Designing a nanobody against a plasmid stabilization system protein

This site on a plasmid stabilization system protein from Pseudonocardiaceae poses a mixed chemical problem. Its helices, strands and loop set nonpolar side chains among charged ones, and a binder must pay for any water it strips from a polar group.

Target sequence: MGYTLDVDPDARAQIRALPPEGAIALVEAFEVLSLVPERGEPANARNPTGGLYHLPFGDGRGLITYLLLTTQGRVDVLVVTRVSFEQHPVA

Starting nanobody (VHH): QVQLVESGGGLVQAGGSLRLSCAASGSISDDTITGWYRQAPGKQRELVAAIDSSGRAFYADSVKGRFTISRDNAKNTVYLQMNSLKPGDTAVYYCNLLDFSGTRARFYWGQGTQVTVSS

Modelled complex:
């Protein structure tokens, strides 16, 4: 009994832009979302049942923002943000 | 619908080599991430290597310099060349594919192939 994952077009573009190590970490994160999406952090701690969640991935170097649609058995992946998957330029 | 079939596992002496194959069937898009994972008894599954549709590869530190992942797009097959094998490489090796070309993300896992490295 897993959740289906629908990926917003903007999130798909963000996935394509991930470096290899980020893309690989995303595979494991999507597996978590398909099985136990409630392990993510509610986007609003004061309303944890509001349906919008964050899941850190890649040791916190990436973040998935998703909508948990429990009654529909679906997760909508809205944003995939990378923080530090790439080698930084010298600065 | 895609099915993944791994092959090439077996028993090999330490220092030896094996080449694993992961053949995909059905339709596969260009927006995919494929990789090899392994799981030893009593341990969690861990990433070994992965490759995206453009050919960019990533390796776990424990296998860098010994293992090479490659992709043959004409055959829809991903390979893992494993050289200088060690007993610690003993595990079931699984192929995985994430397809994100459409709205619905789809995961595919192979059945696994056993690799046993004797000392």
């Amino acid at each position: 009994m897993g959740y289906t994952l629908d990926v917003d077009p903007d999130a798909r573009a963000q996935i394509r832009a991930l470096p290899p190590e980020g893309a690989i970490a995303l595979v494991e994160a999507f597996e978590v979302l398909s099985l136990v999406p409630e392990r993510g952090e509610p986007a609003n701690a004061r309303n944890p049942t509001g349906g919008l969640y964050h899941l850190p991935f890649g040791d916190g170097r990436g973040l998935i923002t998703y909508l948990l649609l429990t009654t529909q058995g679906r997760v909508d992946v809205l944003v995939v943000t990378r923080v530090s998957f790439e080698q930084h330029p010298v600065a | 619908q895609v099915q993944l079939v791994e092959s090439g596992g077996g028993l090999v002496q330490a220092g030896g080599s094996l080449r694993l194959s992961c053949a995909a069937s059905g339709s596969i898009s260009d927006d995919t991430i494929t990789g090899w994972y392994r799981q030893a008894p009593g341990k969690q599954r861990e990433l070994v290597a992965a490759i995206d549709s453009s050919g960019r590869a990533f390796y776990a530190d424990s296998v860098k310099g010994r293992f090479t992942i490659s992709r043959d797009n004409a055959k829809n097959t991903v390979y893992l060349q494993m050289n200088s094998l060690k007993p610690g490489d003993t595990a079931v090796y699984y192929c995985n594919l994430l397809d994100f070309s459409g709205t619905r993300a789809r995961f595919y896992w192979g059945q696994g192939t056993q690799v046993t490295v004797s000392s």

All structures and binding outcomes here are computed, and none has been measured. Numbering is sequential along each chain and follows no antibody scheme. Every edit is in the binder, and each mutant is made from and compared with the incumbent, the best design so far.

1. What does L98M do to predicted affinity for the target? Result: Reduces it, and the starting design remains the incumbent. In CDR3, both leucine and methionine rest against target V27 and F30, so the contacts do not explain the loss. The more flexible methionine may cost more to hold in place.

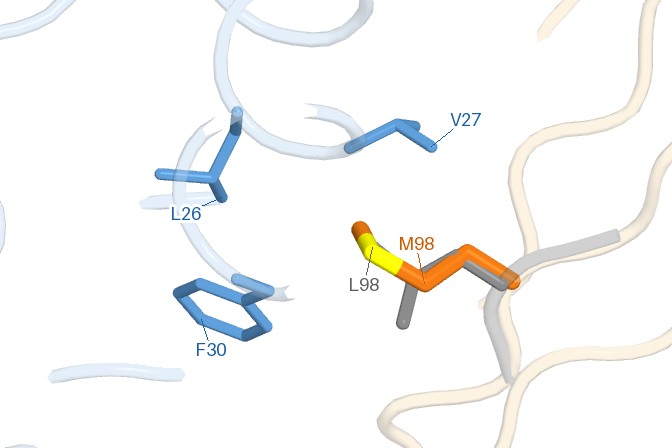
L98M beside target L26, V27 and F30, with the old side chain gray, the new one orange and target residues blue. Dashes in these pictures mark polar contacts in a single prediction; the description keeps to bonds found in a majority of the models.

2. Would T32S with F58H make the modelled binding worse or better? Result: Neither, so the incumbent stays. Binder position 32 in CDR1 makes no lasting contact as threonine or serine. In CDR2, histidine lies against target P20, E21 and I24 as phenylalanine does, which suggests that the rings do similar work.

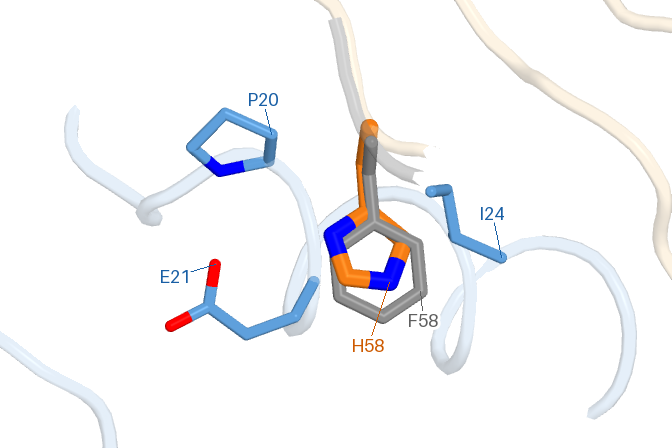
F58H with target P20, E21 and I24.

3. Is the mutant with F58D and N96D predicted to be a stronger binder? Result: Yes, stronger, and it becomes the incumbent. Binder D58 gives up contact with target P20 but hydrogen-bonds to the backbone of A23 and I24. These lie in a helix's first turn, where free amide NH groups suit a carboxylate. In CDR3, N96 only grazes target V27, while D96 sits near the like charge of target E31. Capping the helix plausibly outweighs that repulsion, though neither edit is tested alone.

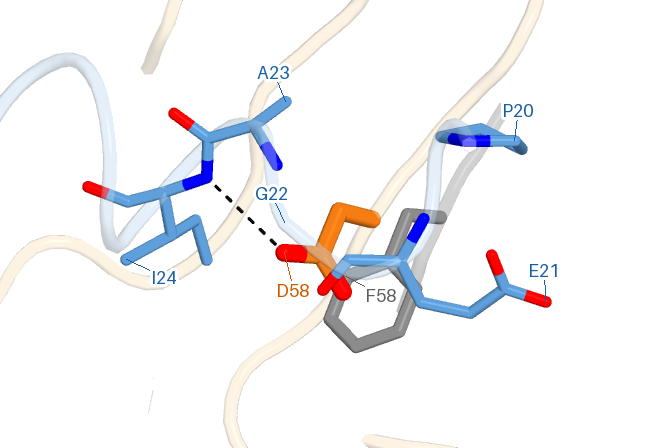
F58D with target residues P20 through I24.

4. Would D31N with F107H tighten or loosen the predicted grip? Result: Loosen it greatly, and both are dropped. In the incumbent, D31 in CDR1 forms a salt bridge with target R16, and F107 in CDR3 lies against target F30 and E31. The mutant cannot be placed reliably on the target. The lost charge, the more polar ring or both may be responsible.

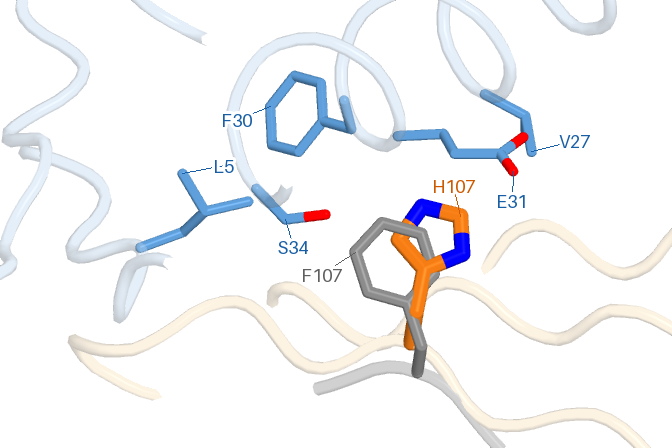
F107H with target L5, V27, F30, E31 and S34.

5. What do D31E and R104K do to computed affinity? Result: Reduce it sharply, so the incumbent stands. Binder D31 pairs with target R16, while R104 in CDR3 touches target T4 and forms a salt bridge with D6. Both edits preserve charge, yet no trustworthy complex emerges. Reach and shape probably matter at one or both positions.

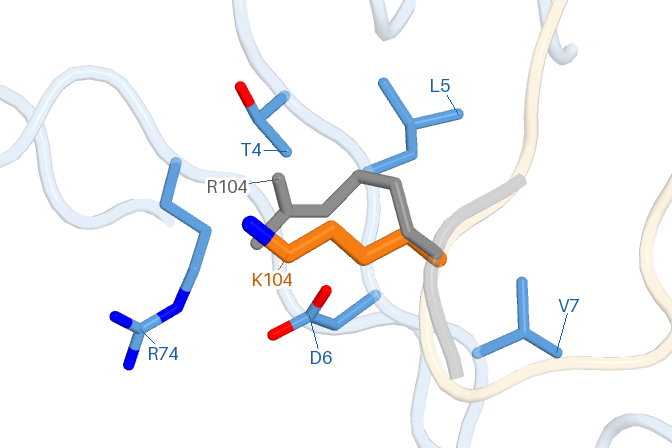
R104K with target T4, L5, D6, V7 and R74.

6. Would A50Q, F100M and F107D make the expected binding worse or better? Result: Far worse, and none is kept. A50 in CDR2 meets target A23 and I24. In CDR3, F100 meets target R12 and I15, and F107 meets target F30 and E31. The mutant's placement is uncertain. Crowding at binder position 50, lost aromatic surface and an acid beside target E31 are all possible causes.

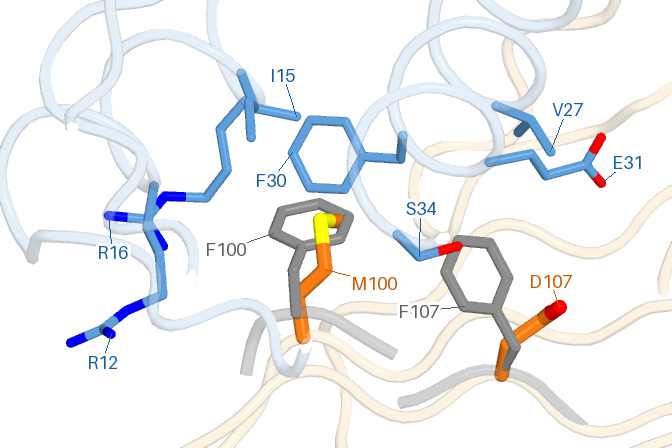
F107D and F100M laid onto the earlier design's pose, with target R12, I15, R16, F30 and E31.

7. Is the R56E mutant a stronger binder in the prediction? Result: No, it is much weaker and is discarded. R56 in CDR2 hydrogen-bonds to the backbone of target L18 and leans on P20. Glutamate cannot donate a hydrogen bond to a backbone carbonyl, which may be why the mutant finds no convincing bound arrangement.

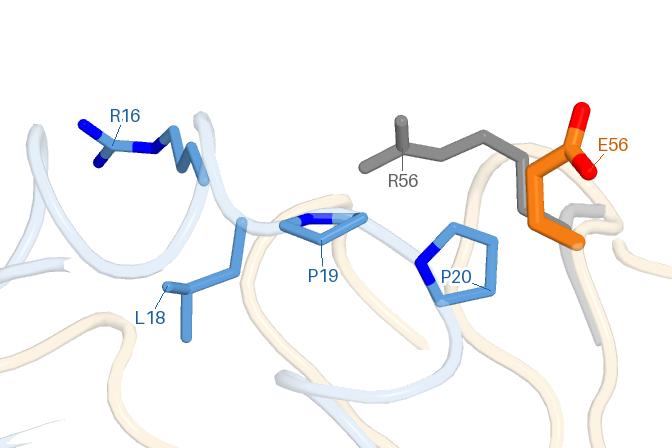
R56E with target R16, L18, P19 and P20.

8. Would D52F tighten or loosen the modelled grip? Result: Tighten it, giving a new incumbent. D52 in CDR2 has no steady partner, whereas phenylalanine settles against target A23. Binder D31 and F100 also gain packing against target R16, though L98 loses touch with target V27. The gain plausibly comes from covering a nonpolar spot that aspartate leaves unused.

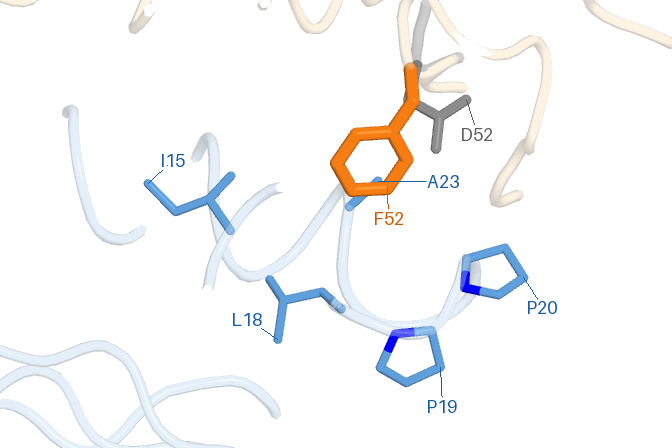
D52F with target I15, L18, P19, P20 and A23.

9. What does Y59A do to predicted affinity? Result: Leaves it about the same, so Y59 stays. This CDR2 position only brushes target I24 with either side chain. Binder D58 loses its contacts with I24, while framework Y37 gains one with target E31. The ring at position 59 appears to contribute little.

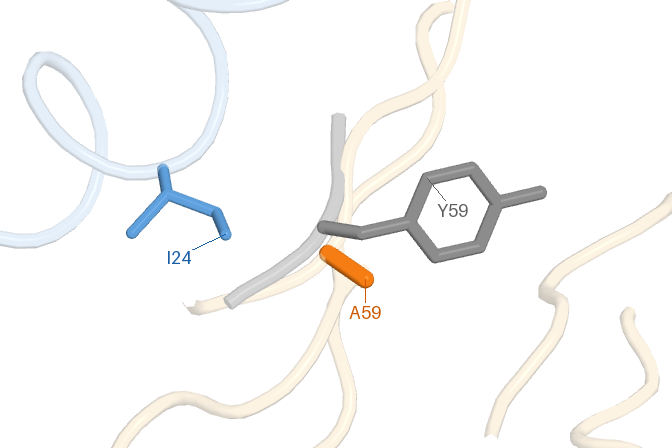
Y59A with target I24.

10. Would D58Y make the computed binding worse or better? Result: Much worse, and D58 is retained. This aspartate touches target P20, E21 and I24 and bonds to the backbone of A23 and I24, whereas the mutant has no dependable pose. Losing the helix cap is a likely cause. Earlier designs accommodate phenylalanine and histidine here, however, so the size of the loss is not fully explained.

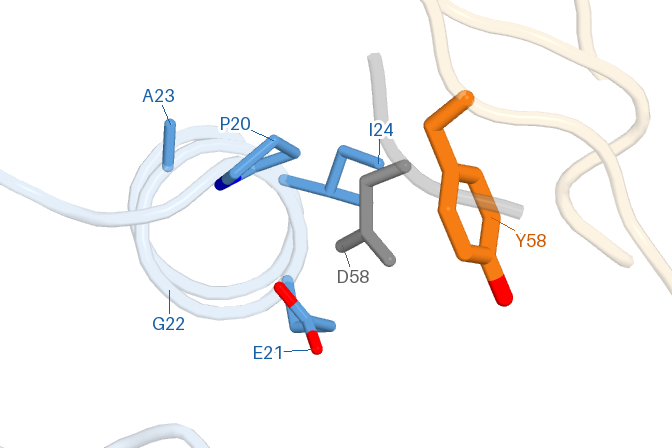
D58Y with target residues P20 through I24.

11. Is the I33R mutant expected to bind more strongly? Result: No, far more weakly, and the incumbent holds. I33 in CDR1 sits against target V27, while the mutant's contacts cannot be assigned with confidence. A long, charged side chain probably fits poorly against this nonpolar part of the helix.

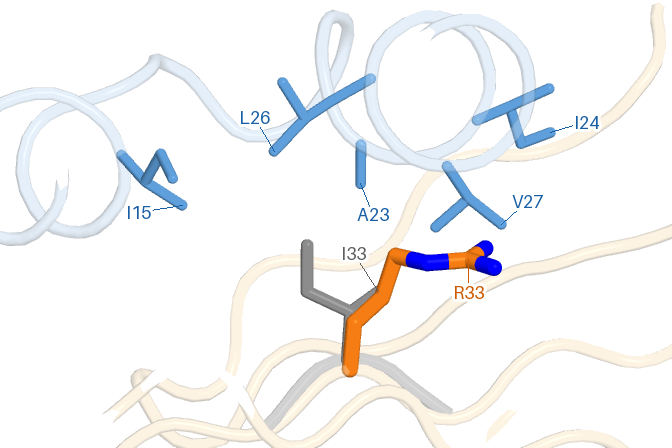
I33R laid onto the earlier design's pose, with target I15, A23, I24, L26 and V27.

12. Would R56W, D58M and F107L tighten or loosen the predicted grip? Result: Loosen it severely, and all are dropped. Binder R56 bonds to the backbone of target R16 and L18, D58 to that of target A23 and I24, and F107 covers target F30 and E31. No reliable complex is found. The edits remove charged backbone partners and an aromatic contact together, so the blame cannot be divided.

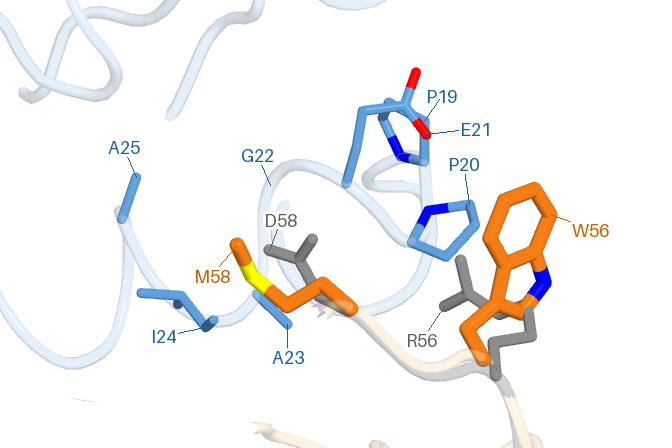
D58M and R56W laid onto the earlier design's pose, with target residues P19 through A25.

13. What do A57P, D96N and T103R do to modelled affinity? Result: Raise it, and all pass into the new incumbent. Binder position 57 in CDR2 still only grazes target P20, though proline may stiffen the loop. Restoring N96 removes a negative charge near target E31. In CDR3, R103 keeps threonine's packing against target D6 and its main-chain bond with V7. Its charge may complement D6, but no salt bridge appears. Any of these edits could contribute.

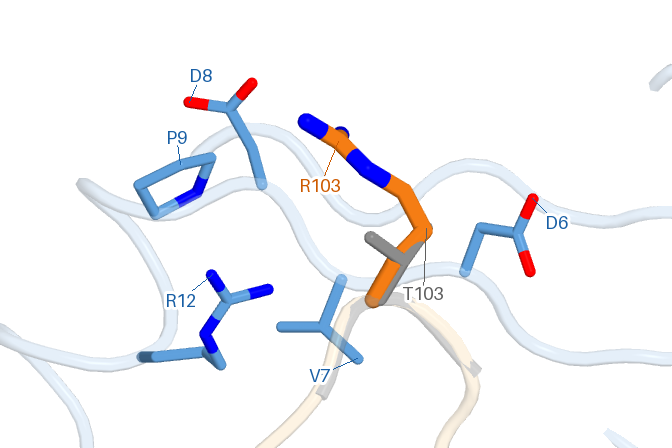
T103R with target D6, V7, D8, P9 and R12.

14. Would R56P with N96K make the predicted binding worse or better? Result: Far worse, so neither is kept. Binder K96 gains a salt bridge with target E31, but P56, while still touching target P20, loses arginine's bonds to the backbone of R16 and L18. Binder D58 also loses contact with target P20, and F100 with target R16. Together with R56E, this points to the missing arginine, although harm from lysine cannot be excluded.

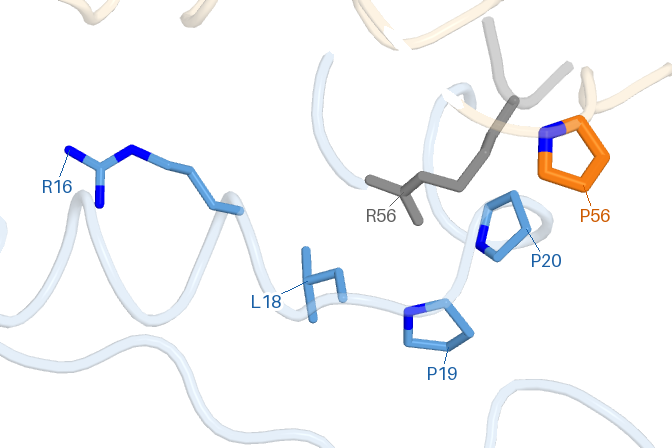
R56P with target R16, L18, P19 and P20.

15. Is the mutant with I33Y and F107L computed to be a stronger binder? Result: No, much weaker, and the incumbent remains. Binder Y33 trades target V27 for packing against I15 and A23 and a bond to the I15 backbone. Binder L107 keeps target E31 but trades F30 for V27. Elsewhere, binder Y37, L47 and A50 lose contacts with target E31, V27 and A23, respectively. The new interactions apparently fail to repay the disturbed packing, and either edit could be responsible.

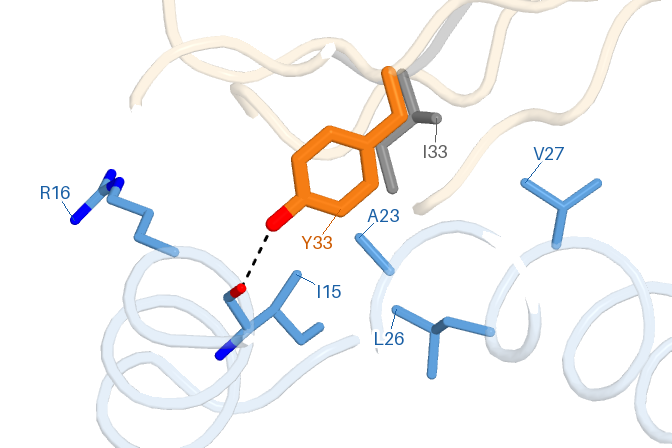
I33Y with target I15, R16, A23, L26 and V27.

16. Would D58F, R103H and R104Y tighten or loosen the expected grip? Result: Loosen it greatly, and none is adopted. The edits remove the carboxylate that bonds to the backbone of target A23 and I24, along with the arginines beside target D6 and the salt bridge made by binder R104. The mutant has no credible pose, and losses in either region could account for that.

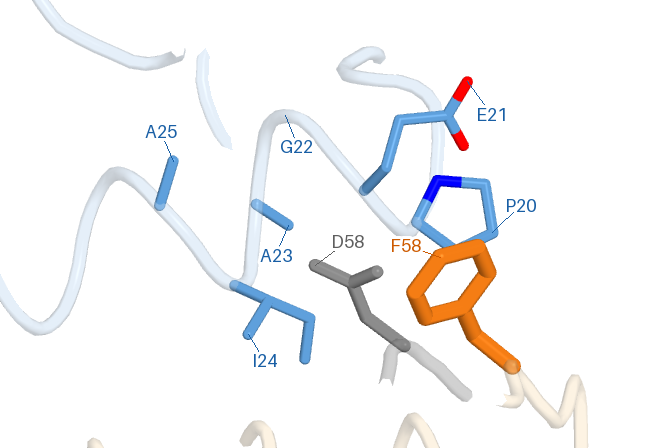
D58F with target residues P20 through A25.

The best design overall is mutant 13, which is predicted to bind far better than the start and has a confidently modelled interface. It carries D52F, A57P, F58D and T103R, with position 96 back at asparagine.

Final sequence: QVQLVESGGGLVQAGGSLRLSCAASGSISDDTITGWYRQAPGKQRELVAAIFSSGRPDYADSVKGRFTISRDNAKNTVYLQMNSLKPGDTAVYYCNLLDFSGRRARFYWGQGTQVTVSS

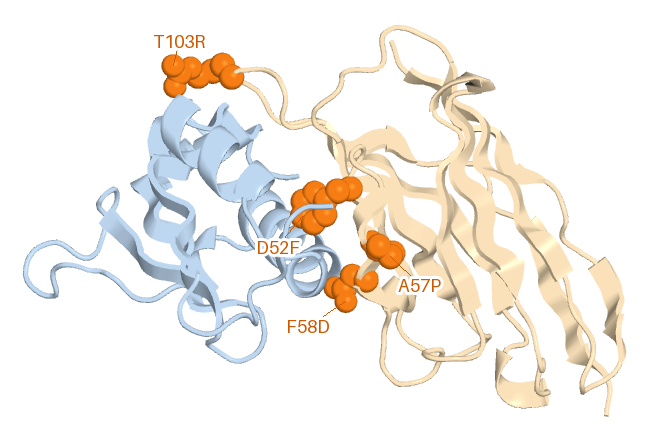
The whole final complex, with the target pale blue, the binder pale orange and side chains that differ from the start as orange spheres.

The predictions favor a binder that engages this target's exposed backbone: aspartate at binder position 58 to cap the helix at target A23 and I24, arginine at 56 for the carbonyls of target R16 and L18, and CDR3 main chain paired with target L5 and V7. Binder D31 and R104 add salt bridges to target R16 and D6.

For packing, they favor branched aliphatic side chains at binder positions 33 and 98, facing target V27 and F30, and phenylalanine at 52, facing target A23. Binder L47, A50, F100 and F107 complete this surface, though none is tested alone. The side chain of binder Y59 seems dispensable.

They disfavor an acid at binder position 56, arginine at 33, methionine at 98 and giving up the aspartate at 58. Even swaps that preserve charge, or that add a salt bridge, can accompany a large predicted loss, so each new contact should be weighed against those given up.